The target is the NUDIX-family 8-oxo-dGTP pyrophosphatase MutT from Rhodanobacteraceae, and the binder is a nanobody.

Target sequence: MNGIDAQRLRRAVRDLADPPAGDGWNTADLADALGDGPLRQAAVLVPFVRRGDDLSVLFTRRAGHLRTHAGQVSFPGGAIDADDADAVAAALRETEEETGILPADVEPFGFLDGFDTVSGYHVFPVTGFVRGGYLLRMQEAEVDEVFEVPLDFLLAPVNLRRERIDWRGKARTIYAYEWEGRRIWGATAAMLKNLIDRLERSA

Starting binder sequence: QVQLQESGGGLVQPGGSLRLSCAASGSTFSSLILGWYRQPPGKQREWVATILDNGRTLYADSVKGRFAISRDNAKNTVYLQMNDLKPEDTAVYYCNAFNSSGQSWGQGTQVTVSS

The predicted pose of the binder on its target:
Amino acid sequence: MNGIDAQRLRRAVRDLADPPAGDGWNTADLADALGDGPLRQAAVLVPFVRRGDDLSVLFTRRAGHLRTHAGQVSFPGGAIDADDADAVAAALRETEEETGILPADVEPFGFLDGFDTVSGYHVFPVTGFVRGGYLLRMQEAEVDEVFEVPLDFLLAPVNLRRERIDWRGKARTIYAYEWEGRRIWGATAAMLKNLIDRLERSA
Amino acid sequence: QVQLQESGGGLVQPGGSLRLSCAASGSTFSSLILGWYRQPPGKQREWVATILDNGRTLYADSVKGRFAISRDNAKNTVYLQMNDLKPEDTAVYYCNAFNSSGQSWGQGTQVTVSS
Repeated sequence: MNGIDAQRLRRAVRDLADPPAGDGWNTADLADALGDGPLRQAAVLVPFVRRGDDLSVLFTRRAGHLRTHAGQVSFPGGAIDADDADAVAAALRETEEETGILPADVEPFGFLDGFDTVSGYHVFPVTGFVRGGYLLRMQEAEVDEVFEVPLDFLLAPVNLRRERIDWRGKARTIYAYEWEGRRIWGATAAMLKNLIDRLERSA
Repeated sequence: QVQLQESGGGLVQPGGSLRLSCAASGSTFSSLILGWYRQPPGKQREWVATILDNGRTLYADSVKGRFAISRDNAKNTVYLQMNDLKPEDTAVYYCNAFNSSGQSWGQGTQVTVSS
């Protein structure tokens, strides 16, 4: 799936008017790991940065001194607050807070499928194009690094690693990427796998 | 790579208590998802308990209310407190950790519940 452009991405995702509703694509797989209580709501920005005729994907790395998820590579995002108008607003707010990238530099264009995390969140992955001239003001208390990975790298099948793990007595496949000494895995890699699946279905 | 070493196993009477410890090294402990598994004699290894990096705990139904998993990030150690032990709890208990680098296992510690 090399050479994917903005038009192709727009066809692959859910329309902004059609946010994911109901259970996430992995809710059944996690039902025995999650409690019966309602999941907290979260939104992330899946940010496609324009680089001439090419696209890259922007990631954050959590500061190493944080109590949870220290050093983890993820998309910008967090919990949806009561004051957020919707998941898109939450994704943009969290992106600005963590990276300094302004909402005016982001064009949201759709959603990937919703999903649950083992940490107890239901996540709305908001897709957006980011202007190549964005300026960083990282929130150093939360984020050690912001970096970009070429979209062509992420979409090349040879670069997506699959690992079999024993998750609470059940065999599971997890996904990962290695790029320039960085490991992208967990929910972040799963969202990228969801993007790949949607691109294949919308071909 | 995470290295894991269990301790605290032994022989205990039914109804007794035992605390297992697992020391971790070779990775940032606070980012680990940690768990305990066990392999009863002649059976496949089965999941017992998990503690997430945010402190949330999960238990197999067979041990709920009797076992408690906990972590001490300052000592890089995960614990399994086992109370009201039954002969069915006899097994080799394995510590487990995973993070971005994959899944690691300890060597195991024997727990025997017998009169």

Everything described here, structures and outcomes alike, is computed by a structure prediction model rather than measured, and real binding may behave differently.

The first step makes three mutations in the binder: L58D in CDR2, and F98I and N99G in CDR3. L58 packs against the target's A33 and R168, F98 lies on the target's W167, and N99 only grazes W185. With all three in place, predicted affinity rises, and the triple mutant becomes the best design so far. D58 now forms a salt bridge with R168, while I98 keeps W167 and adds I165; G99 still just grazes W185. An acid facing an arginine is a plausible source of the gain, but the three changes arrive together and can't be ranked.

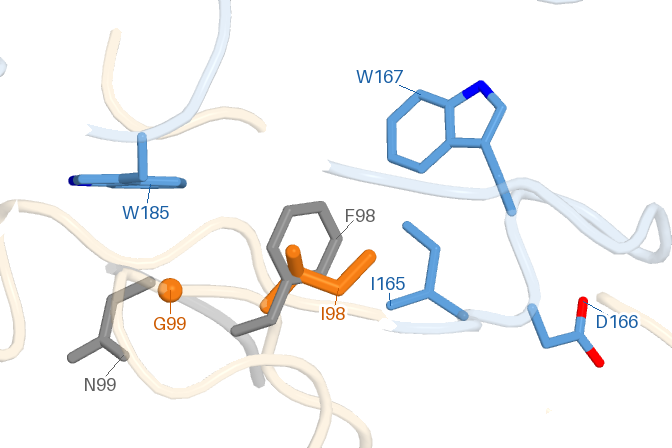
F98I and N99G beside the target's I165, D166, W167 and W185, with the old side chains in gray, the new ones in orange and the target's residues in blue. Each close-up shows one of several predicted models, with close polar atoms joined by dashes; only those that persist from model to model count as bonds in the text.

The second step tests S30Q in CDR1, T50E in CDR2 and Q103I in CDR3. S30 lies lightly against the target's R67, H69 and A70. T50 packs on W167. Q103 packs on I165 and D166, and its side chain hydrogen-bonds to the backbone of D166. The modelled interface deteriorates badly, so the best design so far stays unchanged. The model no longer places the binder with confidence, which leaves no new contacts to interpret. One likely contributor is E50, which would put a charge where T50 had met the aromatic face of W167.

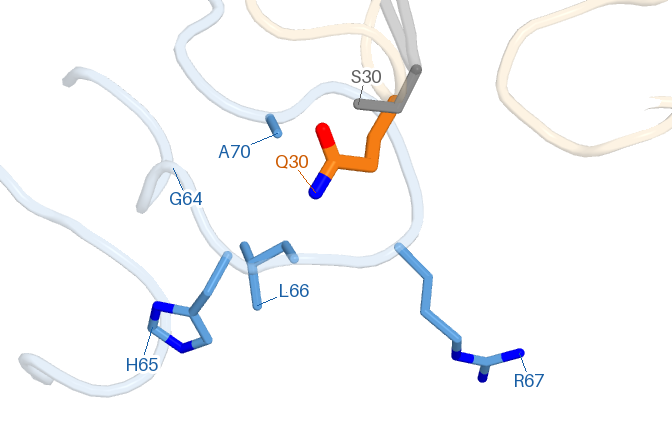
S30Q near the target's G64, H65, L66, R67 and A70.

Next comes L52D/G99L/S101T. In CDR2, L52 packs on the target's V118; in CDR3, G99 grazes W185 and S101 makes light contact with E163 and R183. Predicted affinity falls, and the mutations are dropped. D52 has no lasting contact with the target, L99 touches I174, R183 and W185 only lightly, and T101 does the same with R161 and E163. Nearby, N54 gains a hydrogen bond to H69 and R56 packs on S119, yet this doesn't compensate. The probable weak point is D52, a charged side chain in place of a greasy one that had rested on a valine.

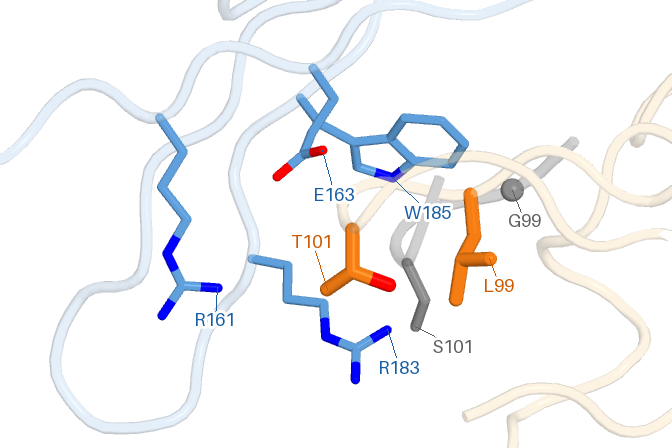
S101T and G99L with the target's R161, E163, R183 and W185.

The fourth step is a single mutation, D53P in CDR2. D53 hydrogen-bonds to the target's H69 through its side chain. The change lowers predicted affinity, and D53 is retained. P53 packs on V118 instead, and its neighbours shift: I33 also reaches V118, L52 packs on A33, and the N54 side chain hydrogen-bonds to the backbone of S119. Proline's side chain can't replace the lost hydrogen bond, which may explain the drop, though the new contacts make that account incomplete.

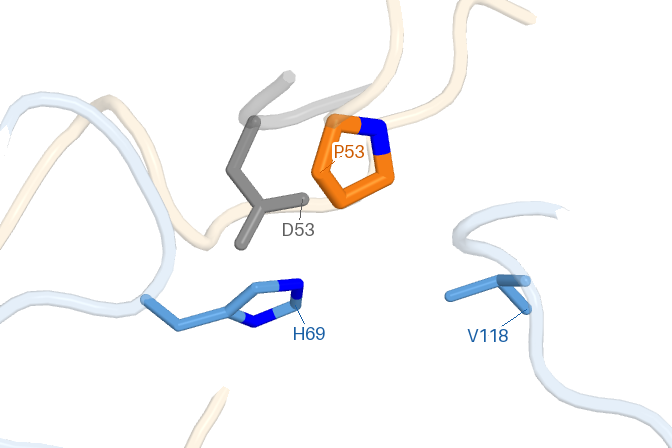
D53P with the target's H69 and V118.

I33W in CDR1 is then combined with S101R and Q103L in CDR3. I33 packs on W167, S101 lies lightly against E163 and R183, and Q103 holds the D166 backbone while packing on I165 and D166. The result is a large fall in predicted affinity, and none of the three is kept. Again the model gives no reliable placement, so the contacts can't say which mutation does the damage. Leucine at 103 does lack the polar group that Q103 uses to bond to D166, and that is a reasonable suspect.

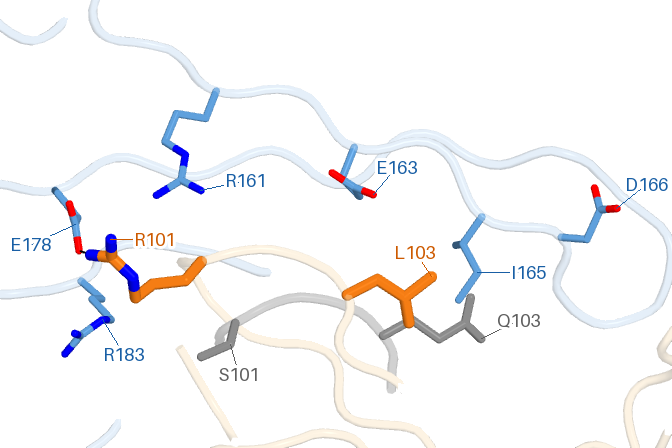
Q103L and S101R with the target's R161, E163, I165, D166, E178 and R183.

The following step is T50P/G99Y/S101A. T50 packs on the target's W167, G99 grazes W185, and S101 is in light contact with E163 and R183. Predicted affinity is essentially unchanged, and the best design so far stays as it was. P50 still packs on W167, Y99 touches I174 and W185 lightly, and A101 keeps only a slight contact with E163. Elsewhere, Y37 gains a hydrogen bond to D166 and L52 packs on W167. The preserved contact at position 50 fits the flat outcome, although gains and losses within the trio could also cancel.

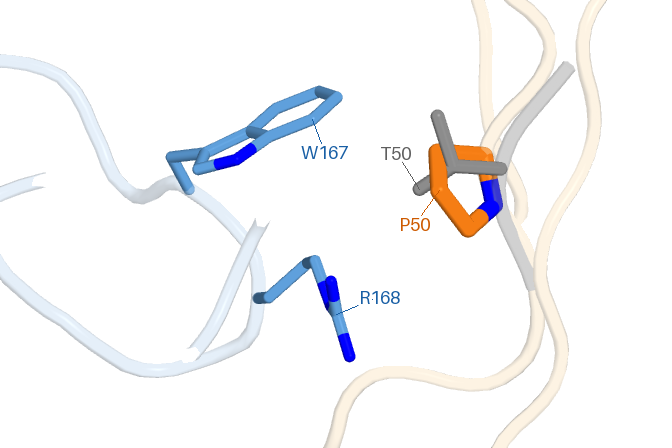
T50P with the target's W167 and R168.

N54E in CDR2 is now paired with S100P in CDR3. N54 has slight contact with the target's T68 and S119. S100 packs on R183 and W185, and its backbone hydrogen-bonds to R183. This time the modelled interface improves, and both mutations are carried forward. E54 packs on T68. P100 still packs on R183 and W185 but gives up the backbone hydrogen bond, so the contacts alone don't explain the gain. Proline's stiffness may help hold the loop in place, but the pair isn't separated here.

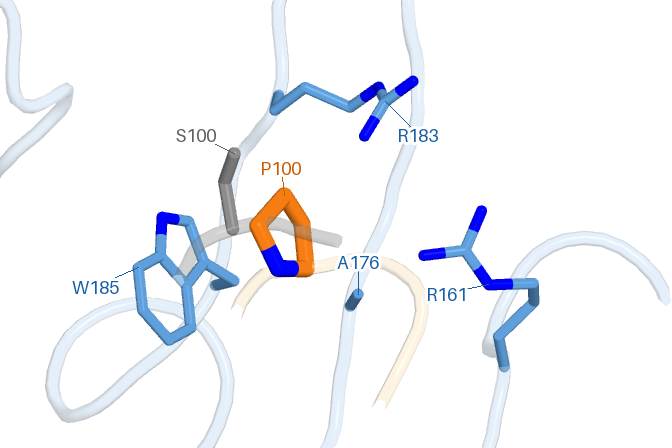
S100P with the target's R161, A176, R183 and W185.

T57A, also in CDR2, is tried alone. T57 has no lasting contact with the target. Predicted affinity barely moves, and the mutation isn't adopted. A57 makes no contact either, and the only listed difference is that Y37 no longer packs on R168. A side chain that doesn't meet the target can probably be trimmed at little cost.

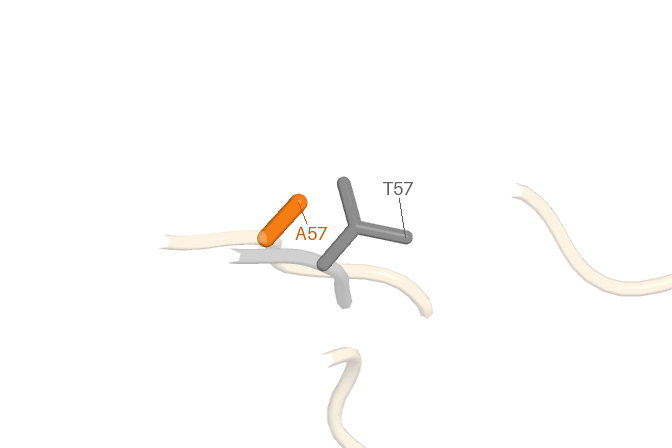
T57A, with no target residue close enough to be drawn.

The ninth step changes three neighbouring CDR3 positions: I98H, P100S and S101H. I98 packs on the target's I165 and W167, P100 packs on R183 and W185, and the S101 side chain hydrogen-bonds to R183. The modelled interface deteriorates sharply, and the original residues stay. With no trustworthy placement of the binder, the individual effects can't be read. Replacing greasy I98 with the more polar histidine is a likely liability beside I165 and W167.

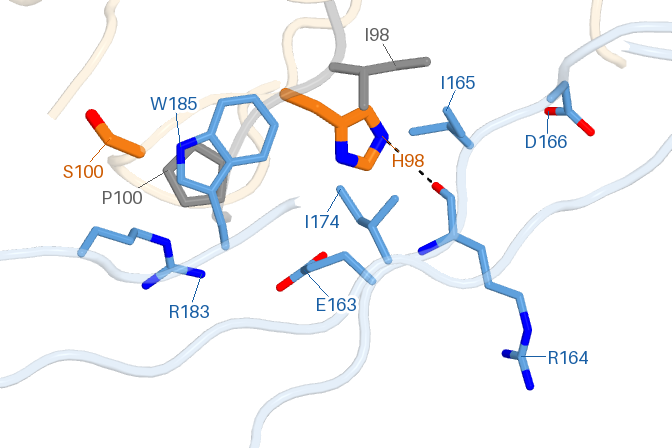
I98H and P100S with the target's E163, R164, I165, D166, I174, R183 and W185.

D53P and T57A now return, joined by R56I, all in CDR2. D53 hydrogen-bonds to the target's H69, the R56 side chain hydrogen-bonds to the backbone of V118, and T57 touches nothing. Predicted affinity rises, and D53P/R56I/T57A enters the best design so far. P53 packs on H69, I56 only skims S119, and A57 remains free of contact. L52 packs on S119, while S30 gains a backbone-to-backbone hydrogen bond with H69 and a side-chain hydrogen bond to the backbone of A70. D53P lowered predicted affinity in an earlier background, and T57A alone did nothing, so the benefit probably depends on R56I or on the combination.

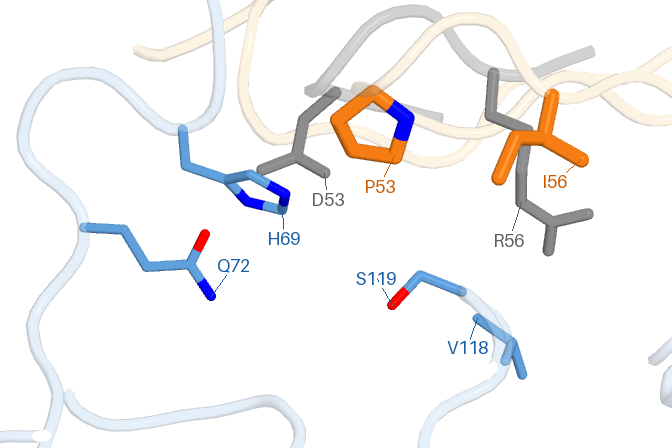
R56I and D53P with the target's H69, Q72, V118 and S119.

G102F is a lone change in CDR3. G102 sits close to the target's E163, I165 and I174 but touches them only lightly. The mutation causes a large drop in predicted affinity, and G102 stays. F102 finds no lasting contact, and the S30 side chain loses its hydrogen bond to the A70 backbone. The likely problem is size: glycine fits a tight spot that a bulky aromatic ring does not.

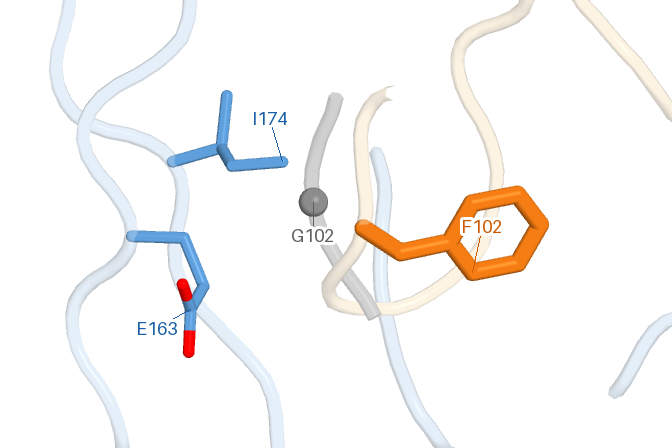
G102F with the target's E163 and I174.

Position 50 comes up again with T50V, made alone. T50 packs on the target's W167. The modelled interface improves, and V50 is carried forward. It packs on both W167 and R168, Y37 gains a hydrogen bond to D166, and L52 and I56 now pack on L34. Valine is close to threonine in size but lacks its hydroxyl, so a greasier side chain probably suits the surface around W167 better.

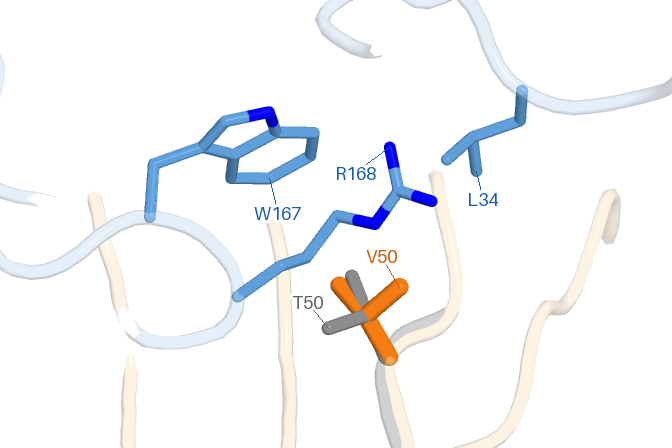
T50V with the target's L34, W167 and R168.

The next combination is T28L in CDR1, I56L in CDR2 and Q103I in CDR3. T28 packs on the target's A70, I56 packs on L34, and Q103 packs on I165 and D166 with its side chain bonded to the D166 backbone. Predicted affinity falls steeply, and the best design so far is left alone. L28 and L56 keep their partners. I103 instead packs on E163, I165 and I174, with a backbone hydrogen bond to E163. The W47 backbone picks up a bond to D166, but Y37 loses its own, and L52 no longer packs on S119. Since the other two contacts survive, the loss of glutamine's polar grip on D166 is the leading suspect.

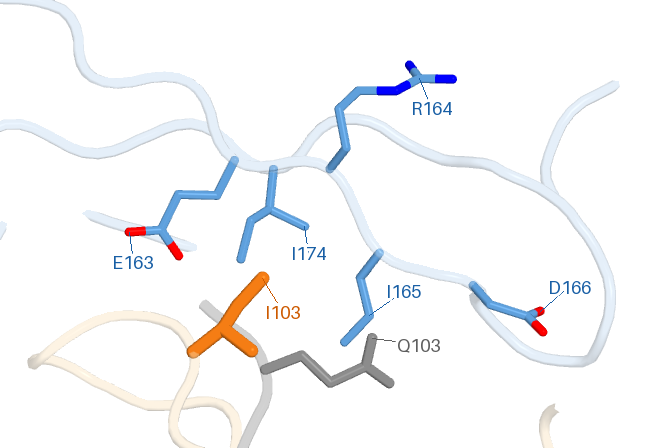
Q103I with the target's E163, R164, I165, D166 and I174.

L52A/I56W/G99L follows. L52 packs on the target's L34, V118 and S119, I56 packs on L34, and G99 lightly touches I174 and W185. The modelled interface becomes far worse, and all three mutations are discarded. A52 has no lasting contact, W56 moves to A33, where it packs and hydrogen-bonds to the backbone, and L99 touches what G99 did. E54 now packs on S119, but S31 no longer packs on H69. Alanine is probably too short to fill the space L52 occupied, though W56 may share the blame.

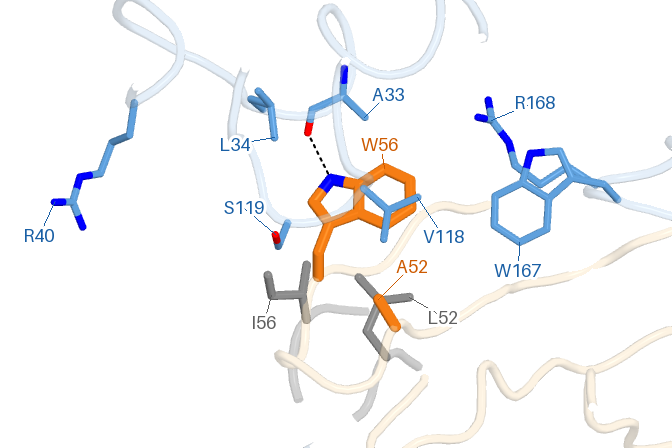
I56W and L52A with the target's A33, L34, R40, V118, S119, W167 and R168.

S30D is tested alone in CDR1. S30 packs on the target's T68, shares a backbone-to-backbone hydrogen bond with H69, and uses its side chain to bond to the A70 backbone. Predicted affinity falls, and S30 remains. D30 is left with only slight contact with H69 and A70. The larger, charged side chain seems to fit this close-packed spot less well than a small neutral one.

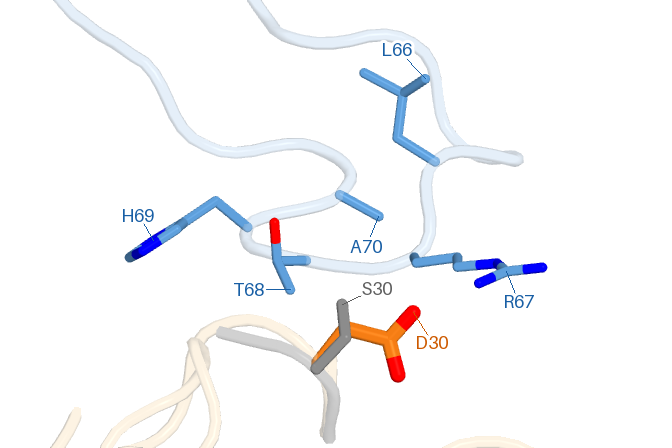
S30D with the target's L66, R67, T68, H69 and A70.

The same S30D is then combined with I33V in CDR1 and D58T in CDR2. Besides the S30 contacts just described, I33 packs on the target's W167, and D58 packs on L34 and forms the salt bridge with R168. The modelled interface deteriorates, and the trio is rejected. D30 again touches its surroundings only lightly. V33 still packs on W167, while T58 keeps a hydrogen bond to R168 but not the salt bridge. Y37 loses its bond to D166, and L52 its packing on L34 and S119. S30D already lowers predicted affinity alone, and losing the charge at 58 may add to that.

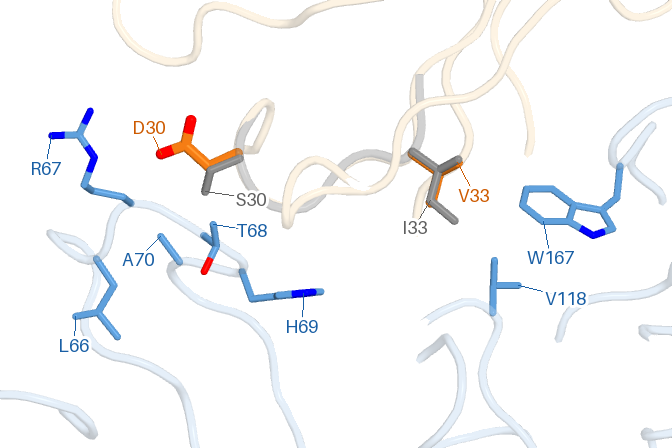
S30D and I33V with the target's L66, R67, T68, H69, A70, V118 and W167.

T28S in CDR1 is joined by P53S and D58N in CDR2. T28 packs on the target's A70, P53 packs on H69, and D58 holds R168 and packs on L34. Predicted affinity falls, and the best design so far stands. S28 has no lasting contact, S53 hydrogen-bonds to H69, and N58 only grazes A33 and R168. S30 loses its packing on T68 and its bond to the A70 backbone, and Y37 its bond to D166. Neutral asparagine can't form a salt bridge with R168, a likely part of the loss.

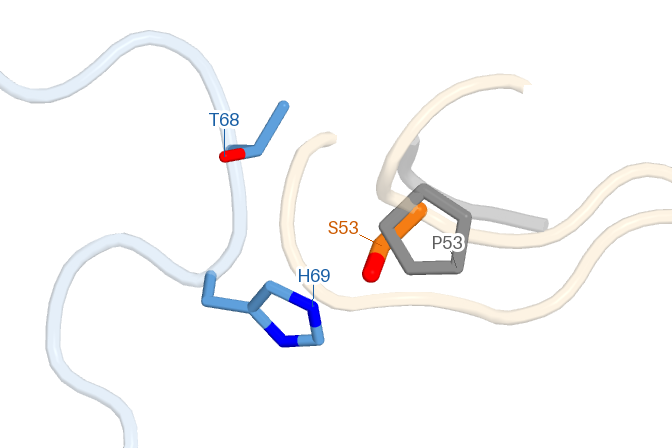
P53S with the target's T68 and H69.

That ends the run. The overall best is the design completed by T50V, and its predicted affinity is far above that of the starting binder.

Final binder sequence: QVQLQESGGGLVQPGGSLRLSCAASGSTFSSLILGWYRQPPGKQREWVAVILPEGIADYADSVKGRFAISRDNAKNTVYLQMNDLKPEDTAVYYCNAIGPSGQSWGQGTQVTVSS

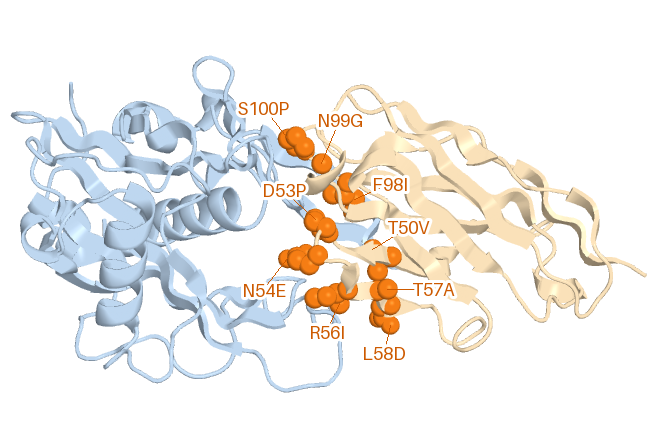
The whole final complex, with the target in pale blue, the binder in pale orange, and the side chains that differ from the start as orange spheres.

The predictions favor a binder with a greasy centre and polar contacts around it. Against the target's W167, they favor medium-sized greasy side chains at 33, 50 and 98: I33, V50 and I98. A charge at 50 or a histidine at 98 appears only in combinations that fail badly. L52 and I56 cover the patch around L34, V118 and S119. Shortening or charging position 52 coincides with losses, though never in isolation.

Around this centre, position 58 wants an acid to pair with R168; the neutral replacements both appear in weaker combinations. Position 103 wants glutamine, whose side chain bonds to the D166 backbone while Y37 also engages D166. Every combination with leucine or isoleucine at 103 does far worse, but the effect is never isolated. Position 30 wants a small, neutral serine near H69 and A70, since aspartate lowers predicted affinity even alone.

In CDR3, G102 should stay small: phenylalanine there is very costly by itself. P100 beside R183 and W185 belongs to the best design, but its own contribution is unproven. Position 53 depends on context, with proline favored only alongside the other CDR2 changes. Position 57 makes no contact and tolerates alanine. Above all, avoid bulk at 102, a charge at 30, and giving up the polar partners of D166 and R168 for grease.